A tyrosine in a helix of the target, a YokE-like PH domain-containing protein from Flavobacteriaceae, lay at the heart of the site. The starting nanobody rested its CDR3 loop against this residue and hydrogen-bonded to its backbone from CDR1.

Target sequence: MTIQEFLDKQTRECRILFQTLNKLILDYDKLVTVEVGSIMSVKEAFVYKQDDVFKYGLTATKNYFSYHSMVMYAFPEVLDTFKRQSKGIVFQKGCFNFNTLESINISSFRLFLEASSQRDFSPVIKHYKQKKK

Starting nanobody: QVQLVESGGGSVQAGGSLRLSCAASGVTSDLFRVGWFRQAPGKQREFVAAIILEVGLPYYADSVKGRFTITRDNAKNTMYLQMDSLKPEDTAVYYCNALELGSDMKAYEYWGQGTQVTVSS

Here is the predicted structure of the unmutated complex.
């Protein structure tokens, strides 16, 4: 499934949300590519990879949207400021959940994306590539 | 299964030092990071320091940079946190933590039971 085929299937609100967040993610991280793929039980999601290793994800379920990040797992301190400045967002270890685009403080989210992209992801890539051998 | 046992906690005056130890067992090739978190009463658990095993480089929360030093003895599967220039705000339960990065998009964390650090004025 292509990105455009995925977007064409979505409601207007969902499409705008995915397009907005996708642009923000790609503005700050030039090393990732995006494709439609599976994240856990969600069969069709935006999957961001650096050197063929999962880095970020965007999912939608019936009840909420989620932003996923291996950087949040590996470098949990990147969340500190965004978490303190956020309302209406449910934070978990490697993701956060929200109901609408308006729940996201865009200024704080931009700073979070910048901090995430500045972390050296190569140790995570090396870890997974060594396991494939 | 990874098991973590902390030791070395205690009470100290402000400006003093403590050294925490964390003995690990059951480590596997999925182990990616070992480190320390802390939780003060009424606050959320926060990151303190860690070592990414693949590179061996330590990294620290801004609040402890220059005062805390994390090291690892690979031969003993033991990690240490040297805490210098301690402040009352460093008072917390300190937890040893290990992160395994397994199958795609899955990570598992393991925690010790914690060791109390109390820094009095």
């Amino acid at each position: 499934m292509t990105i455009q085929e995925f977007l064409d299937k979505q409601t207007r609100e969902c499409r705008i949300l995915f397009q907005t967040l996708n642009k923000l993610i790609l503005d700050y991280d030039k090393l990732v590519t995006v494709e439609v793929g599976s994240i856990m039980s969600v069969k069709e999601a935006f999957v961001y990879k650096q050197d063929d290793v999962f880095k970020y994800g965007l999912t939608a379920t019936k009840n909420y949207f989620s932003y996923h990040s291996m950087v949040m797992y590996a470098f949990p301190e990147v969340l500190d400021t965004f978490k303190r400045q956020s309302k209406g967002i449910v934070f978990q270890k490697g993701c956060f959940n929200f109901n609408t685009l308006e729940s996201i403080n865009i200024s704080s989210f931009r700073l979070f994306l910048e901090a995430s992209s500045q972390r050296d992801f190569s140790p995570v890539i090396k870890h997974y590539k060594q396991k494939k051998k | 299964q990874v098991q973590l046992v902390e030791s070395g906690g205690g009470s100290v005056q402000a400006g003093g030092s403590l050294r925490l130890s964390c003995a690990a067992s059951g480590v596997t090739s999925d182990l990616f990071r070992v480190g320390w978190f802390r939780q003060a009463p009424g606050k959320q658990r926060e990151f303190v320091a860690a070592i990414i095993l693949e590179v061996g480089l330590p990294y620290y929360a801004d609040s402890v940079k220059g005062r805390f030093t994390i090291t690892r003895d690979n031969a003993k599967n033991t990690m240490y946190l040297q805490m210098d220039s301690l402040k009352p705000e460093d008072t917390a339960v300190y937890y040893c933590n290990a992160l395994e990065l397994g199958s795609d998009m899955k990570a598992y964390e393991y925690w010790g039971q914690g060791t109390q650090v109390t820094v009095s004025s």

All structures, and the effect of every change on binding, were computed rather than measured.

For the M105P/A107G mutant, the predicted affinity declined. In CDR3, M105 had lain against the target's strand residue F54, and A107 against that central tyrosine, Y73. The mutant could not be placed reliably. Lost packing or an altered loop shape may have been responsible, and the starting sequence remained the working design.

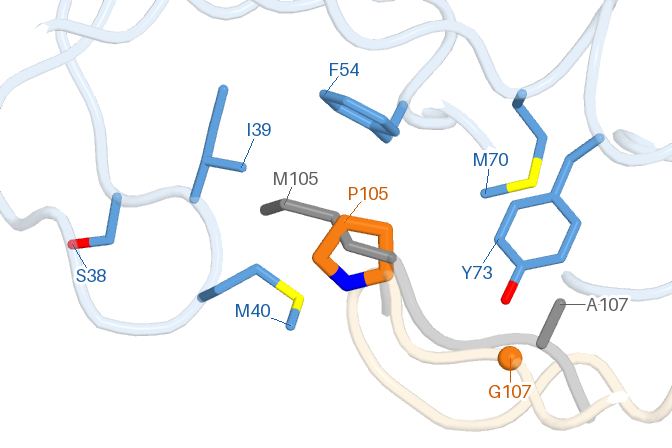
M105P/A107G near target I39, M40, F54 and Y73, with old side chains gray, new ones orange and target residues blue. In every panel, a dashed line is a polar contact in that particular model; the text goes by what most predictions agree on, which may be fewer bonds.

Basically, L99Y/L101N pushed predicted binding sharply downward. These CDR3 leucines had covered target Y73 (L99) and M70, H127 and Y128 (L101). No dependable pose emerged. A bulkier ring at 99 or a polar amide at 101 may have suited this largely hydrophobic surface poorly.

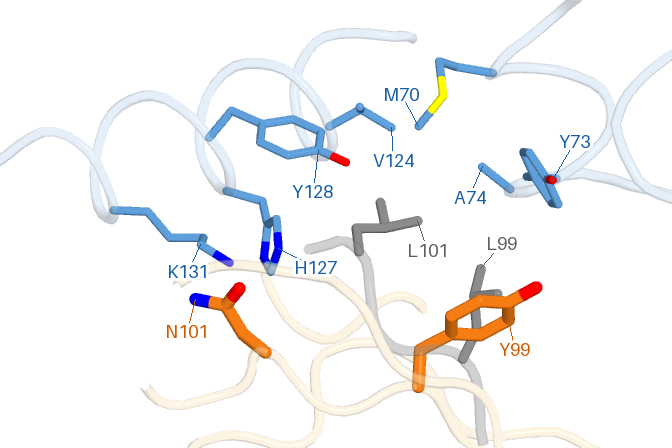
L99Y/L101N laid onto the earlier pose, beside target M70, Y73, H127 and Y128.

In this model, D30V/I52M/M105I/E109I appeared to leave the binder no better or worse at binding. Salt bridges from CDR1's D30 to target K131 and from CDR3's E109 to target K93 disappeared. However, I109 lay against target Y73 and K93, I105 reached target I39 and M40 as well as F54, and CDR2's M52 kept hold of target F75. New packing may have offset the lost charge pairs. The changes were not kept.

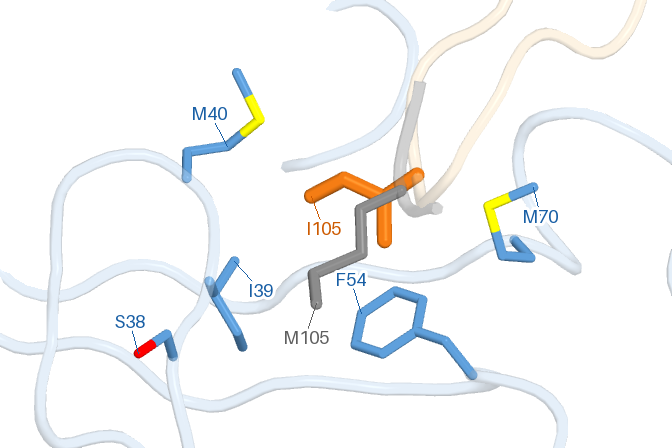
M105I beside target I39, M40 and F54.

For D30H/R33M/G102W/A107E, the model expected binding to fall steeply. CDR1's R33 had hydrogen-bonded to the backbone of target Y73 and A74, which a methionine side chain cannot do. The other changes removed the acid paired with target K131, added bulk near target Y128 and put a charge beside target Y73. The pose was uncertain, and no single change could be blamed.

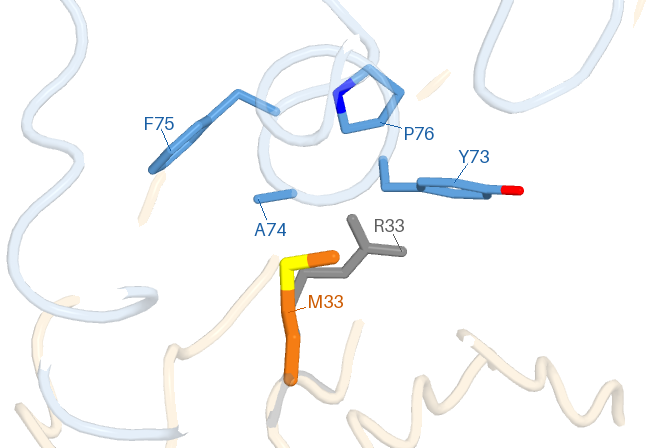
R33M laid onto the earlier pose, beside target Y73, A74, F75 and P76.

With D30L/L31I, the binder was predicted to hold the target more avidly. In CDR1, L30 replaced the salt bridge to target K131 with packing, which the long hydrocarbon stem of lysine allows. The binder's S29 also met K131, adding a backbone hydrogen bond, while its E54 lost a hydrogen bond to target Q130. Position 31 only grazed target H127, before and after. The fit around K131 may explain the gain, and this mutant became the working design.

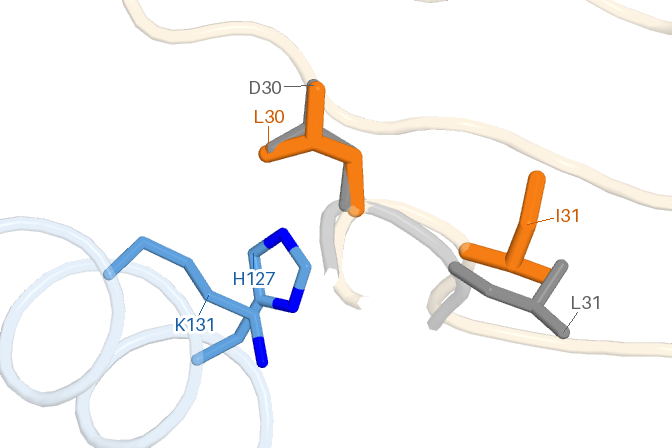
D30L/L31I beside target H127 and K131.

For the I31R/L99M/L101M/A107S mutant, the computed affinity declined severely, and no trustworthy pose was found. Binder I31 had scarcely touched the target, but L99 and A107 had leaned on target Y73, and L101 on target M70, H127 and Y128. Methionine is hydrophobic too, so side-chain shape may matter here, although the new arginine or serine could equally have been responsible.

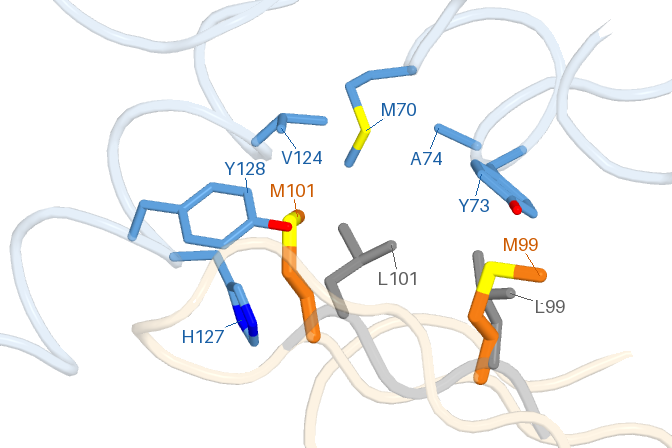
L99M/L101M laid onto the earlier pose, beside target M70, Y73, H127 and Y128.

S29D/Y59R/L101F/A107S drove modelled binding far downward. Every replaced residue had touched the target: S29 at K131, CDR2's Y59 at A74, F75 and E77, L101 around H127, and A107 at Y73. Three positions became more polar and the fourth bulkier, but without a reliable pose the cause stayed unclear.

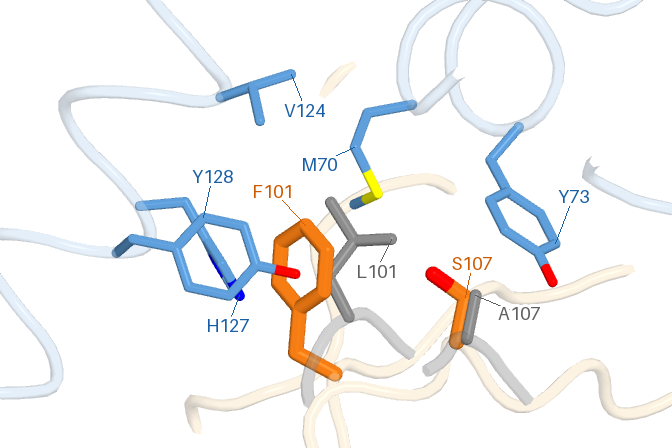
L101F/A107S laid onto the earlier pose, beside target M70, Y73, H127 and Y128.

In this model, Y59W appeared to make the nanobody better at binding. The tryptophan gave up the tyrosine's hydrogen bond to the backbone of target A74, but stayed on target F75, reached R119 and hydrogen-bonded to E77. A broader ring that still carries a donor probably suited this mixed patch. Binder E54 also regained its bond to target Q130, and W59 joined the working design.

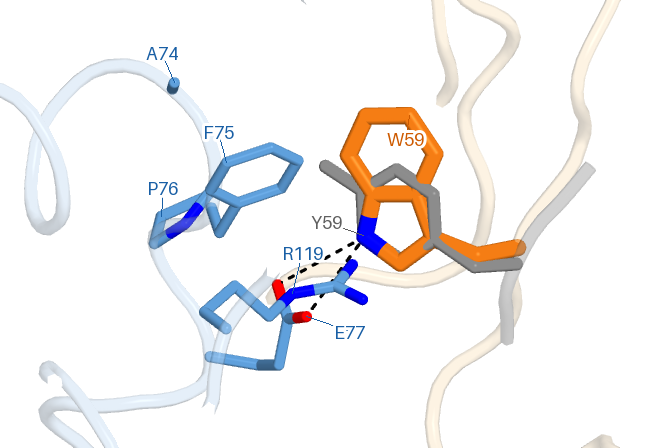
Y59W beside target A74, F75, E77 and R119.

For E54V/G102L, the model expected binding to rise. In CDR2, E54 had made polar contacts with target K126 and Q130, whereas valine nestled against target V124 and H127. In CDR3, L102 lost glycine's backbone hydrogen bond to target Y128 and only brushed Y128 and M70. The whole binder shifted, moving its F32 from target P123, V124 and H127 toward M70 and Y73. Hydrophobic contact with the helix may have helped, but neither change was tested alone. Both were carried forward.

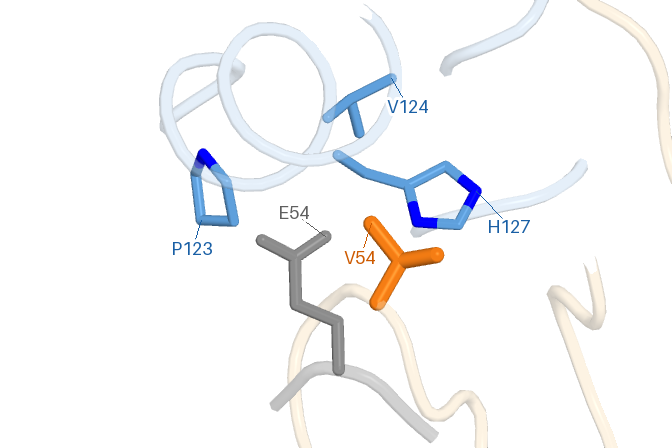
E54V beside target P123, V124 and H127, with the old binder laid onto the new pose.

With W59F/M105I, the binder was predicted to grip much less avidly. In the shifted pose, W59 had rested on target P76, and M105 had reached into a pocket including target I39, M40, F54, M70 and Y73. Now F59 met target F75 and E77, I105 kept only I39, M40 and F54, and binder F32 slid back. The shorter, branched isoleucine may have filled that pocket poorly, though it had been tolerated in an earlier combination and the smaller ring at 59 could also be responsible.

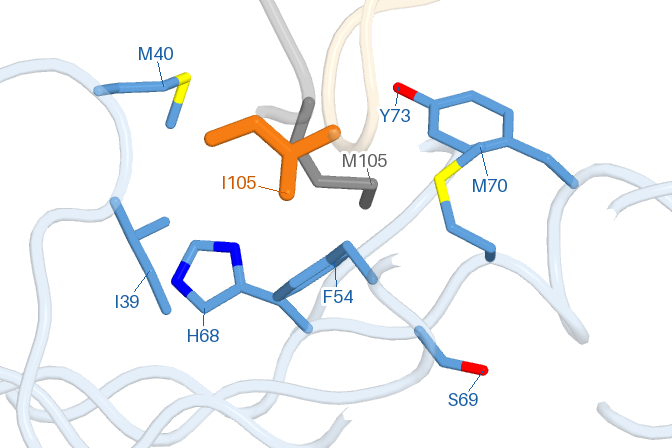
M105I among target I39, M40, F54, M70 and Y73.

For the D104G mutant, the predicted affinity dropped steeply. CDR3's D104 had shared a backbone-to-backbone hydrogen bond with target M40. Glycine made no lasting contact, and the pose shifted, again drawing binder F32 off target M70 and Y73. Glycine can form the same bond, so its flexibility may have loosened a loop shape that this particular pose needed.

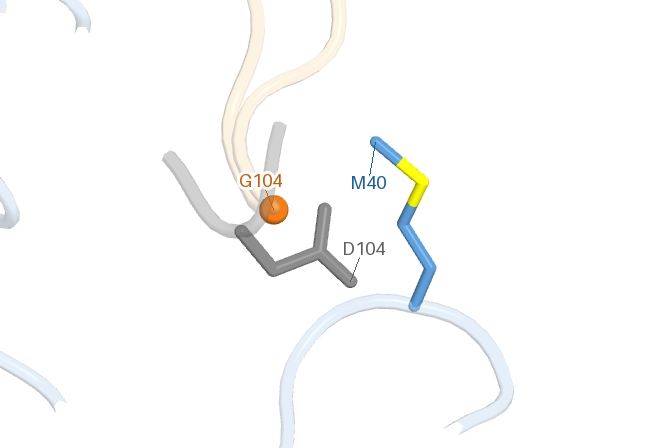
D104G beside target M40.

Basically, I31T/F32S/A107T/E109Q sent computed binding far downward, leaving no credible pose. CDR1's F32 had sat among target M70, Y73, A74 and Y128, and binder E109 had paired with target K93, while I31 and A107 made only glancing contact. Losing the aromatic ring was a plausible cause, though this mutant did not isolate it.

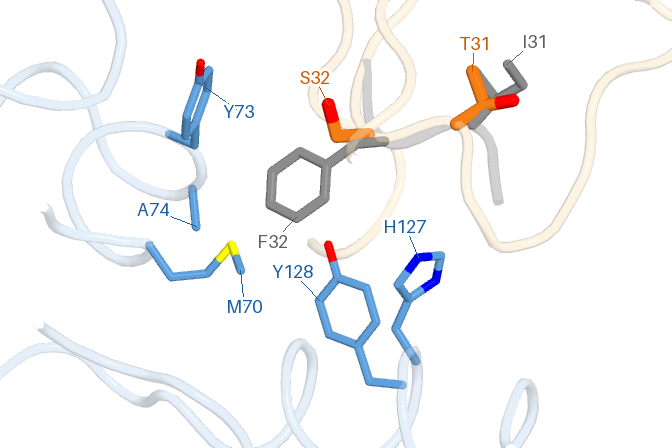
I31T/F32S laid onto the earlier pose, beside target M70, Y73, A74, H127 and Y128.

In this model, L30D/V55N/D104G/K106G appeared to leave the nanobody a better binder. D30 restored the salt bridge to target K131 and added a backbone hydrogen bond to target H127. CDR2's N55 gave up most of valine's contact with target F75 and P123, both new CDR3 glycines let go of target M40, and a shift returned binder F32 to target P123 and V124. Thus D104G, harmful alone, was tolerated in company, perhaps because D30 helped anchor a different pose. All four changes entered the working design.

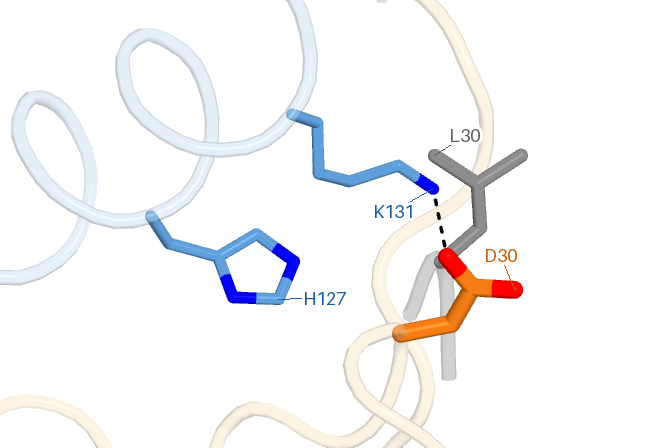
L30D beside target H127 and K131.

For S103K, the model expected binding to hold. Serine and lysine alike only skimmed target Y128, so this CDR3 position probably had little to gain or lose. The working design kept its serine.

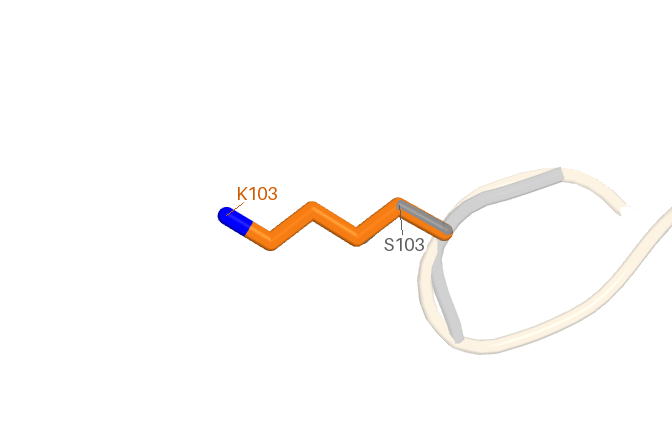
S103K, with no target residue close enough to be drawn.

With F32Q, the nanobody was predicted to bind far less avidly. The phenylalanine had bridged two stretches of the target, A74 and F75 on one side and P123, V124 and H127 on the other. Glutamine yielded no convincing pose, suggesting that a flexible polar side chain could not replace the ring between them.

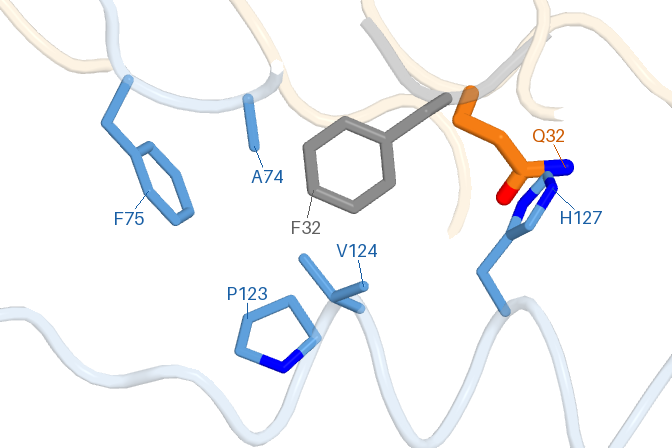
F32Q laid onto the earlier pose, among target A74, F75, P123, V124 and H127.

For the A107F mutant, the modelled affinity declined. Phenylalanine kept alanine's contact with target Y73 and added target K93, while binder L101 gained a backbone hydrogen bond to target H127. These contacts did not explain the loss, and alanine stayed.

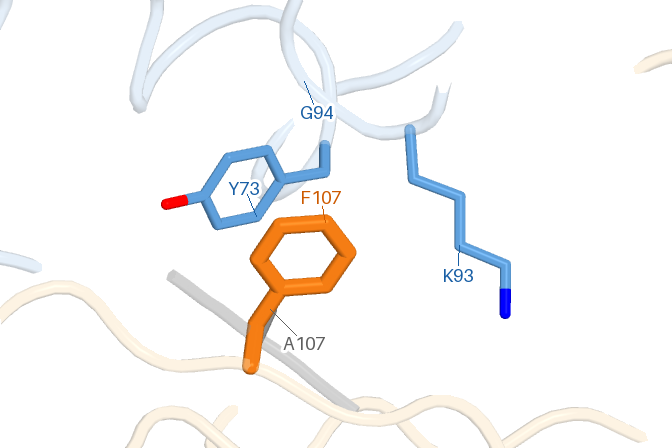
A107F beside target Y73, K93 and G94.

The best design overall carried L31I/E54V/V55N/Y59W/G102L/D104G/K106G, with position 30 back at aspartate, and was predicted to bind far better than the starting nanobody.

Final sequence: QVQLVESGGGSVQAGGSLRLSCAASGVTSDIFRVGWFRQAPGKQREFVAAIILVNGLPWYADSVKGRFTITRDNAKNTMYLQMDSLKPEDTAVYYCNALELLSGMGAYEYWGQGTQVTVSS

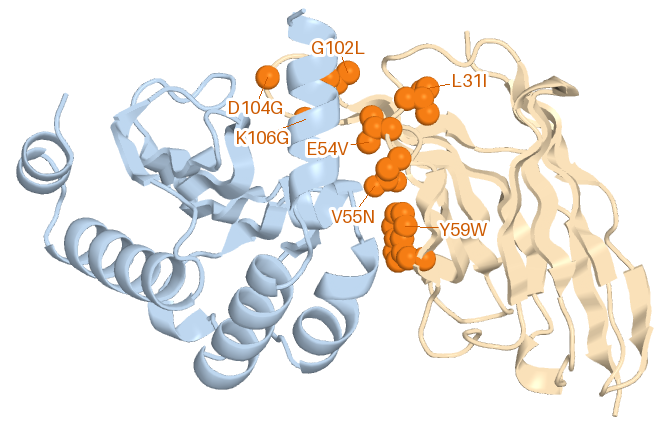
The final complex, with the target pale blue, the binder pale orange and side chains that differ from the start as orange spheres.

Against this target, the predictions favored a hydrophobic center with well-placed polar anchors. The clearest preferences were phenylalanine at binder position 32, between target A74 and the helix around V124, and tryptophan at 59, against target F75 and E77. The best design also set L99 and a small A107 on target Y73, L101 on target H127 and Y128, M105 on target I39 and F54, and I52 and V54 on target P123. Its framework residues F37 and F47 covered target P76. Binder R33 held the target backbone at Y73 and A74, while acids at 30 and 109 met target K131 and K93, though these salt bridges seemed replaceable.

The predictions disfavored a polar residue at 32, a bulky ring at 107 and glycine at 104 introduced alone. Every combination that replaced R33, L99 or L101 also fared much worse, so those residues looked safest left in place, although none was tested by itself.